User: What chemical problem does this site on PqqD, the Paracoccus peptide chaperone of pyrroloquinoline quinone biosynthesis, pose for a minibinder?

Target: MTDAQTLKLDPHAVPWLPRGVRLAEDKVRGMRVLLGPERAMQLDEVGDAILTSLDGRRSVAQIAGDLGARFGAPPAEVLPDVSEFLSGLIERRLVFTTPDKPWT

Starting binder: SNFFLGELPFPYKDENGKPKEATYKELKKFYKEKGKAAKKEIKEKFKENEDIFDFIIENLEKEFQ

Advisor: The site mixes charged side chains with hydrophobic patches across strands, loops and helices. A binder has to cover nonpolar surface while compensating the polar groups it takes out of water. All structures and binding effects here are computed, and none has been tested experimentally.

User: The first candidate makes the binder mutations P11A, Y24F, F55H and K62E. What happens?

Advisor: The starting binder has no reliable pose, so its contacts are unknown. This candidate is a far better predicted binder and becomes the parent sequence. A11 rests on target V28 and R29, F24 meets target E38, and E62 has no steady partner. H55 lies against target L35 and hydrogen bonds to the G36 backbone. Histidine may suit that partly polar spot, but no mutation can be credited alone.

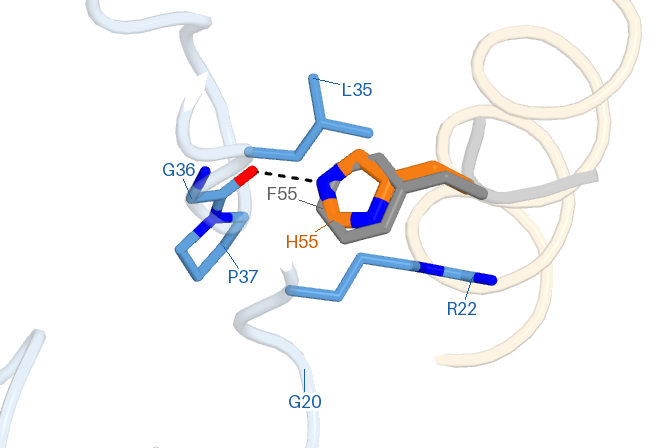
F55H beside target L35 and G36, with the old side chain gray, the new one orange and target residues blue. In every panel, a dashed line is a polar contact in that particular model; the text goes by what most predictions agree on, which may be fewer bonds.

User: What about F3D with L8I?

Advisor: F3 touches target D44, G47 and F85, while L8 touches target R29 and Q42 and pairs with the A40 backbone. The candidate is about level by the score, so the parent sequence stays. D3 makes no lasting contact; I8 keeps leucine's interactions and adds packing against target A40. The F3 contacts may be dispensable, or the two effects may cancel.

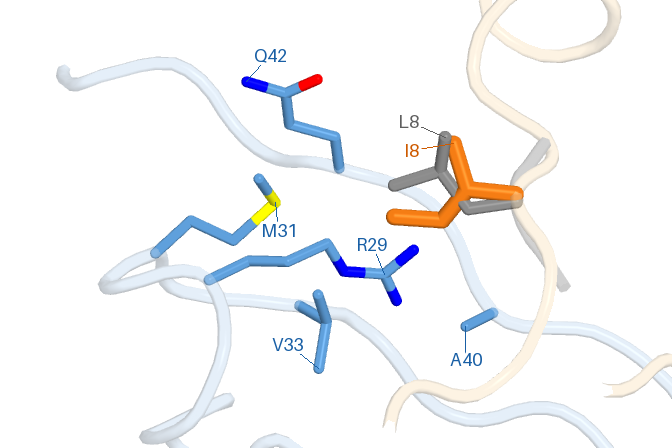
L8I among target R29, A40 and Q42.

User: And Y12E with F24R?

Advisor: Y12 only grazes target V28, and F24 lies against target E38. The pair is expected to hurt greatly. No dependable pose emerges, even though arginine could in principle pair with that glutamate. Removing two aromatic rings may weaken the binder's own fold.

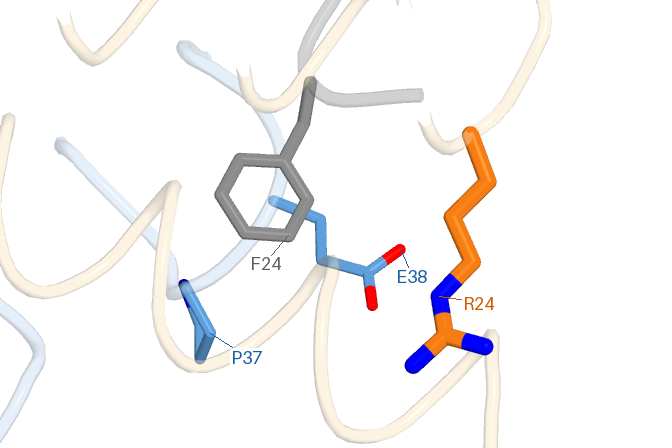
F24R near target P37 and E38.

User: How do F3D, K18N, F24Y and K36E fare together?

Advisor: F3 covers target D44, G47 and F85, F24 meets target E38, and neither lysine has a steady partner. The set is computed to be roughly neutral and is not kept. Y24 still meets target E38, while the other new residues make no stable contact. Position 24 apparently tolerates an added hydroxyl.

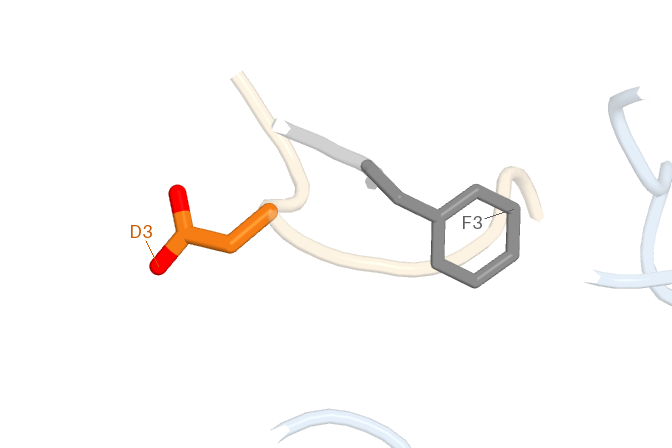
F3D, with no target residue close enough to draw.

User: What comes of L8I, K13H, F24R and I52L?

Advisor: L8 engages target R29, A40 and Q42, K13 target V28, F24 target E38, and I52 target D26 and L35. This candidate is far inferior by the score and cannot be placed with confidence. Suspicion falls on F24R, now shared by two such candidates, though neither isolates it.

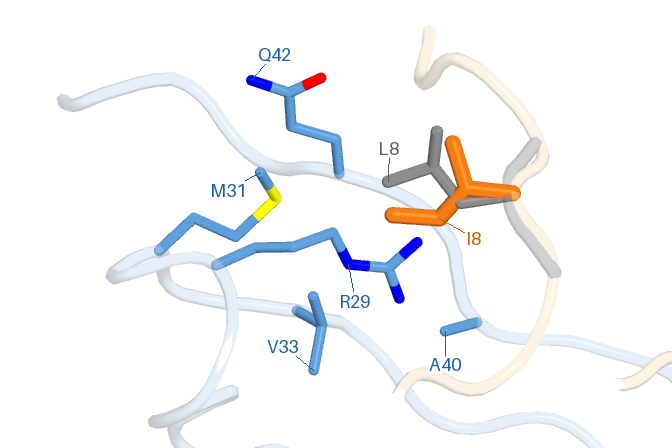
L8I near target R29, M31 and V33.

User: Suppose the mutations are Y12G and K28Y?

Advisor: Y12 brushes target V28, and binder K28 has no regular target contact. The result is a much poorer predicted binder, without a reliable pose. Such sparse contacts do not explain it. Glycine often destabilizes strands, and both replacements of Y12 fit a structural role for its ring.

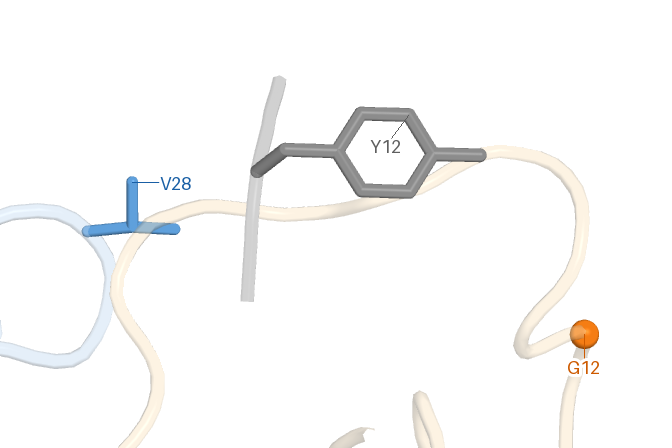
Y12G beside target V28.

User: What do A11P, F24W, D54E and H55F do?

Advisor: A11 sits on target V28 and R29, F24 on target E38, and H55 on target L35 and G36; D54 skims target R22. The combination is computed to be strongly unfavorable. P11, W24 and E54 keep the same partners. F55 also reaches target G20 and R22 but lacks the hydrogen bond, while binder F3 and N59 lose contacts. Broader packing may be a poor substitute for that bond.

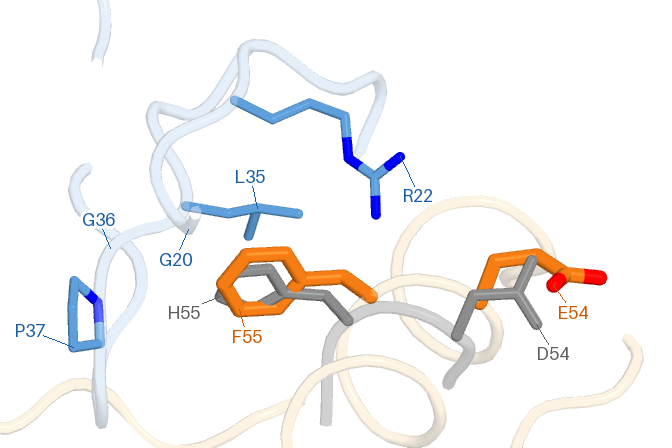
H55F and D54E near target R22, L35 and G36.

User: How about F3D with P19Q?

Advisor: F3 contacts target D44, G47 and F85, and P19 hardly reaches target V28. The pair is expected to help, and this candidate becomes the parent sequence. Q19 now settles against target V28, although D3 has no steady contact and I52 leaves target D26. Since earlier candidates with F3D are neutral, P19Q is the likelier contributor, but it is not tested alone.

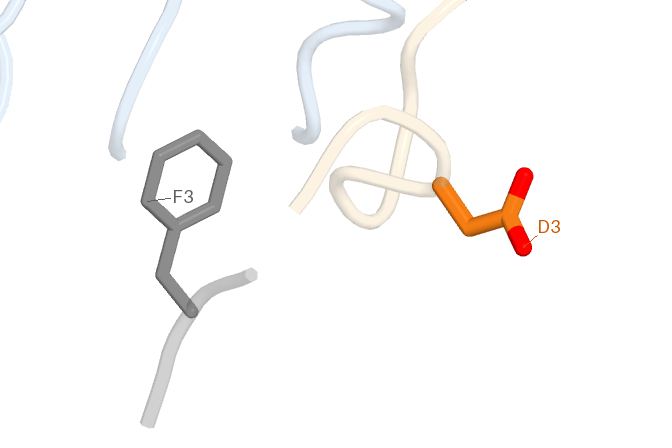
F3D, with no target residue near enough to appear.

User: What follows from P9W and H55V?

Advisor: The P9 backbone hydrogen bonds to target R29, and H55 holds target L35 and G36. The candidate is far inferior by the score. The binder shifts: W9 engages target E38 and R39, V55 touches target R22 and L35, and L8 loses its backbone bond to target A40. New contacts from binder N2 apparently cannot offset the lost hydrogen bonds.

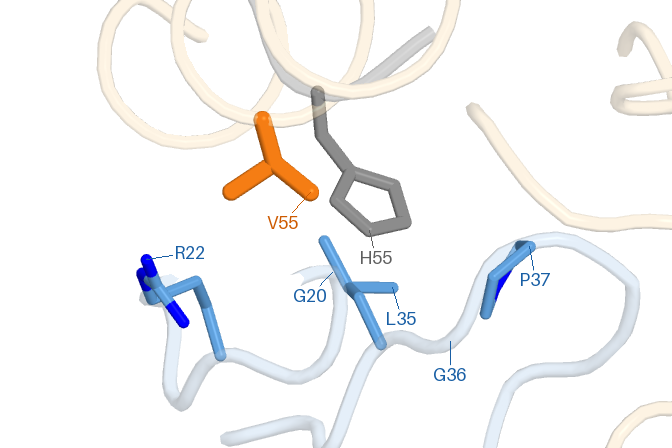
H55V beside target R22, L35 and G36.

User: And F10E with N49M?

Advisor: F10 lies against target E38 and R39. N49 touches target V28 and hydrogen bonds to target D26 and the K27 backbone. These mutations are expected to hurt badly, and no trustworthy pose remains. Methionine cannot reproduce the amide's hydrogen bonds, and glutamate may be repelled by target E38; either could be responsible.

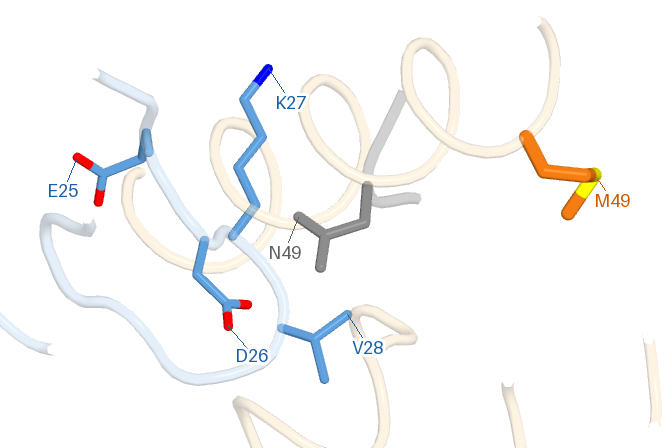
N49M near target D26, K27 and V28.

User: What is predicted for L8I, E58L, L60I and E63Q?

Advisor: L8 touches target R29 and pairs with the A40 backbone, E58 forms a salt bridge with target R22, and L60 and E63 have no steady partners. The candidate is superior by the score and becomes the parent sequence. I8 adds packing with target A40 and Q42, Q63 hydrogen bonds to target E38, and I52 regains target D26, though the salt bridge goes. Removing a negative charge near target E38 plausibly helps, as may the closer fit at position 8.

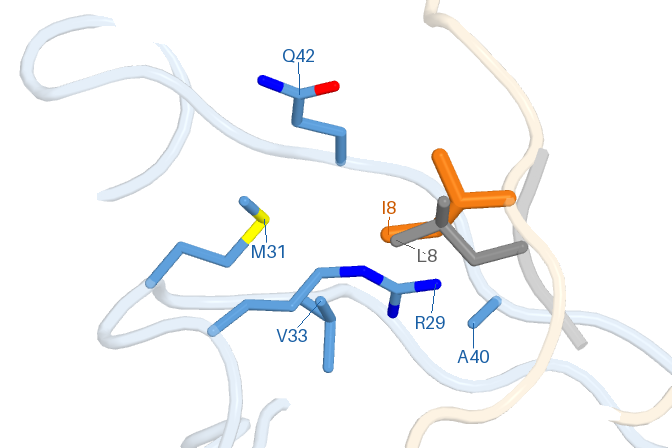
L8I alongside target R29, A40 and Q42.

User: How do F4Y, A11N, E48F and H55Y compare?

Advisor: F4 grazes target R92, and E48 target K27 and V28. A11 rests on target V28 and R29, and H55 on target L35 and G36. This is a far poorer predicted binder, with no convincing pose. Larger side chains at 11 and 55 might crowd the interface, but there are no contacts to confirm that.

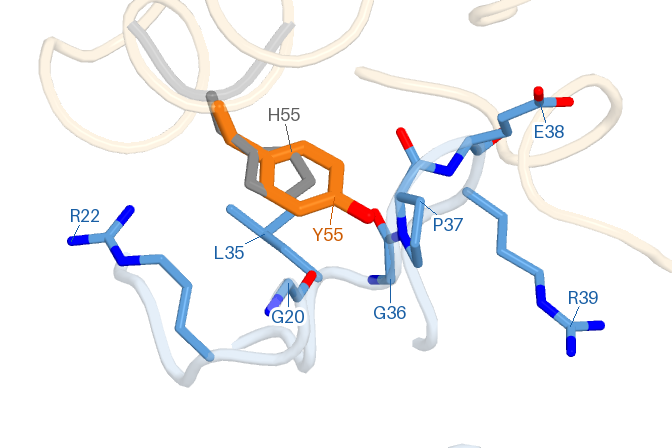
H55Y near target L35, G36 and P37.

User: What about I8K with H55L?

Advisor: I8 fits against target R29, A40 and Q42, while H55 touches target L35 and bonds to G36. The pair is computed to be highly unfavorable. The pose moves, and K8 keeps its backbone bond but packs only against target R29. L55 meets target G20 and L35 without a hydrogen bond, and G6 unpairs from target Q42. Likely costs are lysine's charge beside arginine and the missing bonds.

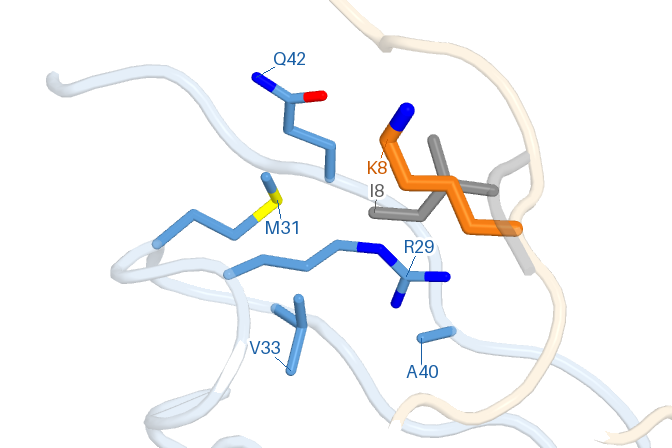
I8K among target R29, V33 and A40.

User: And L5R, E7M, Q19F and E48L?

Advisor: L5 skims target Q42 and R92, and E48 target K27 and V28; E7 lies on target R39 and M41, and Q19 on target V28. The set is expected to hurt substantially. M7 adds target A40 and L94, and F19 adds target R29, while R5 and L48 remain marginal. However, I8 loses target Q42 and F10 loses target A40, so the added hydrophobic contact may displace more useful packing.

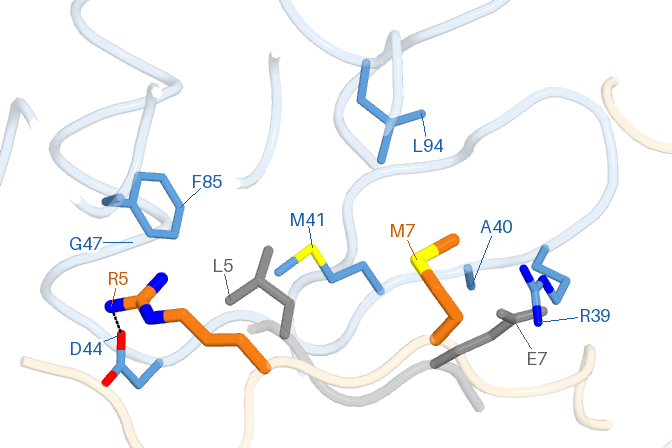
E7M and L5R with target R39, M41 and L94.

User: What happens with F4Y and A11E?

Advisor: F4 only brushes target R92, and A11 contacts target V28 and R29. The candidate is markedly inferior by the score. Y4 reaches target F85, and E11 forms a salt bridge with target R29, but binder E21 loses its own bridge to that arginine. Positions 11 and 49 also leave target V28. The new charge seems to trade one bridge for another while sacrificing packing.

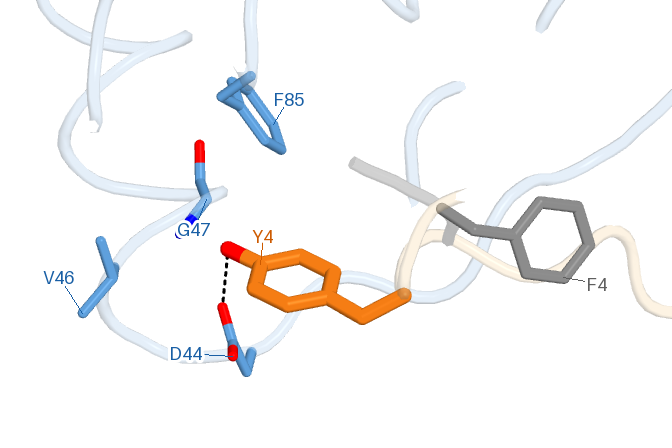
F4Y near target D44, G47 and F85.

User: How does a candidate with D3L, F4I, L5F and F24I do?

Advisor: D3, F4 and L5 lightly touch target R92, L5 also grazes target Q42, and F24 meets target E38. It is a much poorer predicted binder. L3 reaches target F85, while I4 and F5 stay peripheral. I24 still touches target E38, but Q63 loses its hydrogen bond there. Perhaps a ring at 24 supports that arrangement, though the loop mutations could also matter.

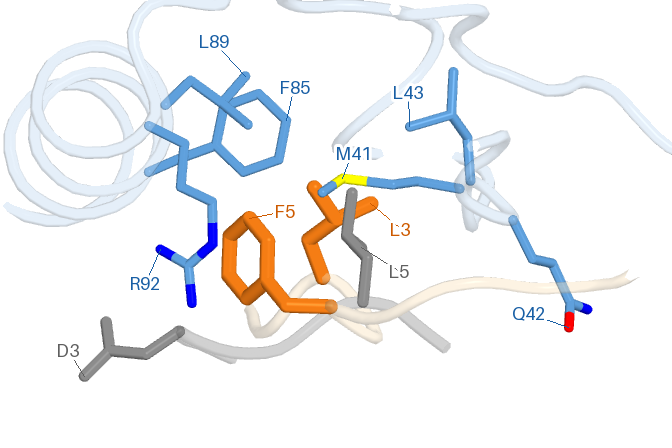
D3L and L5F with target Q42, F85 and R92.

User: What about D3K with I8Y?

Advisor: D3 scarcely reaches target R92, and I8 nestles against target R29, A40 and Q42. The pair is computed to be very unfavorable. In a shifted pose, Y8 hydrogen bonds to target D26 and R29 and covers M31, V33, L35 and A40, but its backbone pairs with target E38 instead of A40. K3 replaces G6 as the partner of target Q42, and E7 loses its packing. The bulky ring probably forces the loop out of register.

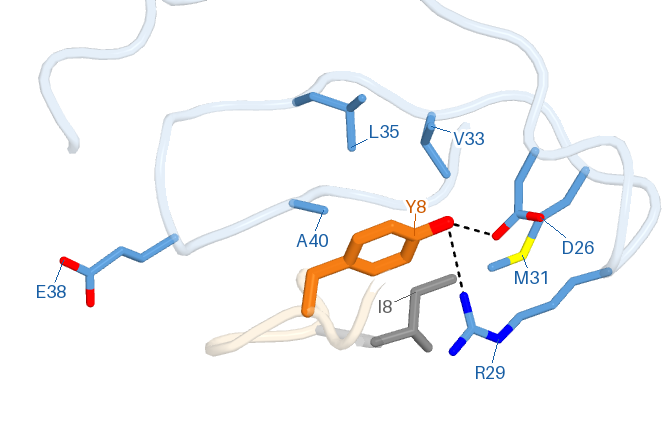
I8Y among target D26, R29, E38 and A40.

User: Which design is best overall?

Advisor: It is the parent sequence carrying F3D, L8I, P11A, P19Q, Y24F, F55H, E58L, L60I, K62E and E63Q, a far better predicted binder than the start, with a confidently modeled interface.

Its sequence: SNDFLGEIPFAYKDENGKQKEATFKELKKFYKEKGKAAKKEIKEKFKENEDIFDHIILNIEEQFQ

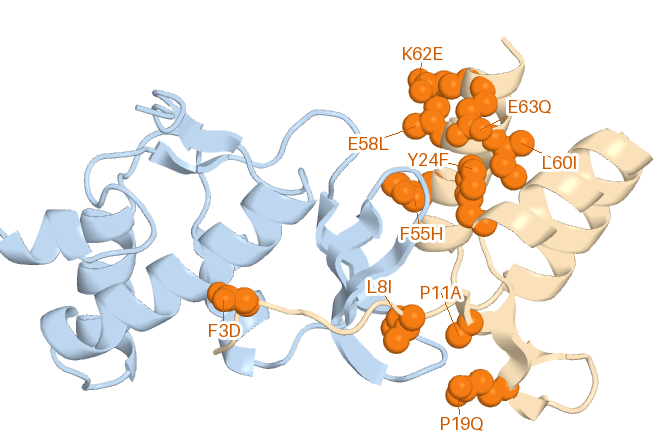
The final complex, with the target pale blue, the binder pale orange and side chains that differ from the start as orange spheres.

User: So what does this target want from a binder?

Advisor: The predictions favor a loop held by backbone hydrogen bonds, from binder G6, I8 and P9 to target Q42, A40 and R29 respectively, with a medium aliphatic side chain at 8. Nearby they favor aromatic F10 against target R39 and A40, small A11 and polar Q19 against target V28, and acidic E21 paired with target R29.

Elsewhere they favor well-placed polar groups: N49 at target D26 and K27, H55 at the target G36 backbone, Q63 at target E38, and E62, which bridges to target R19 in the final model. Hydrophobic I52 covers target L35, and phenylalanine or tyrosine suits position 24.

Because the mutations come in groups, these preferences are inferences. They argue against bulk or charge at 8, arginine at 24, removing the Y12 ring, and trading hydrogen bonds at 49 or 55 for hydrophobic surface. Extra contacts tend to be poor bargains when they disturb the loop's backbone pairing.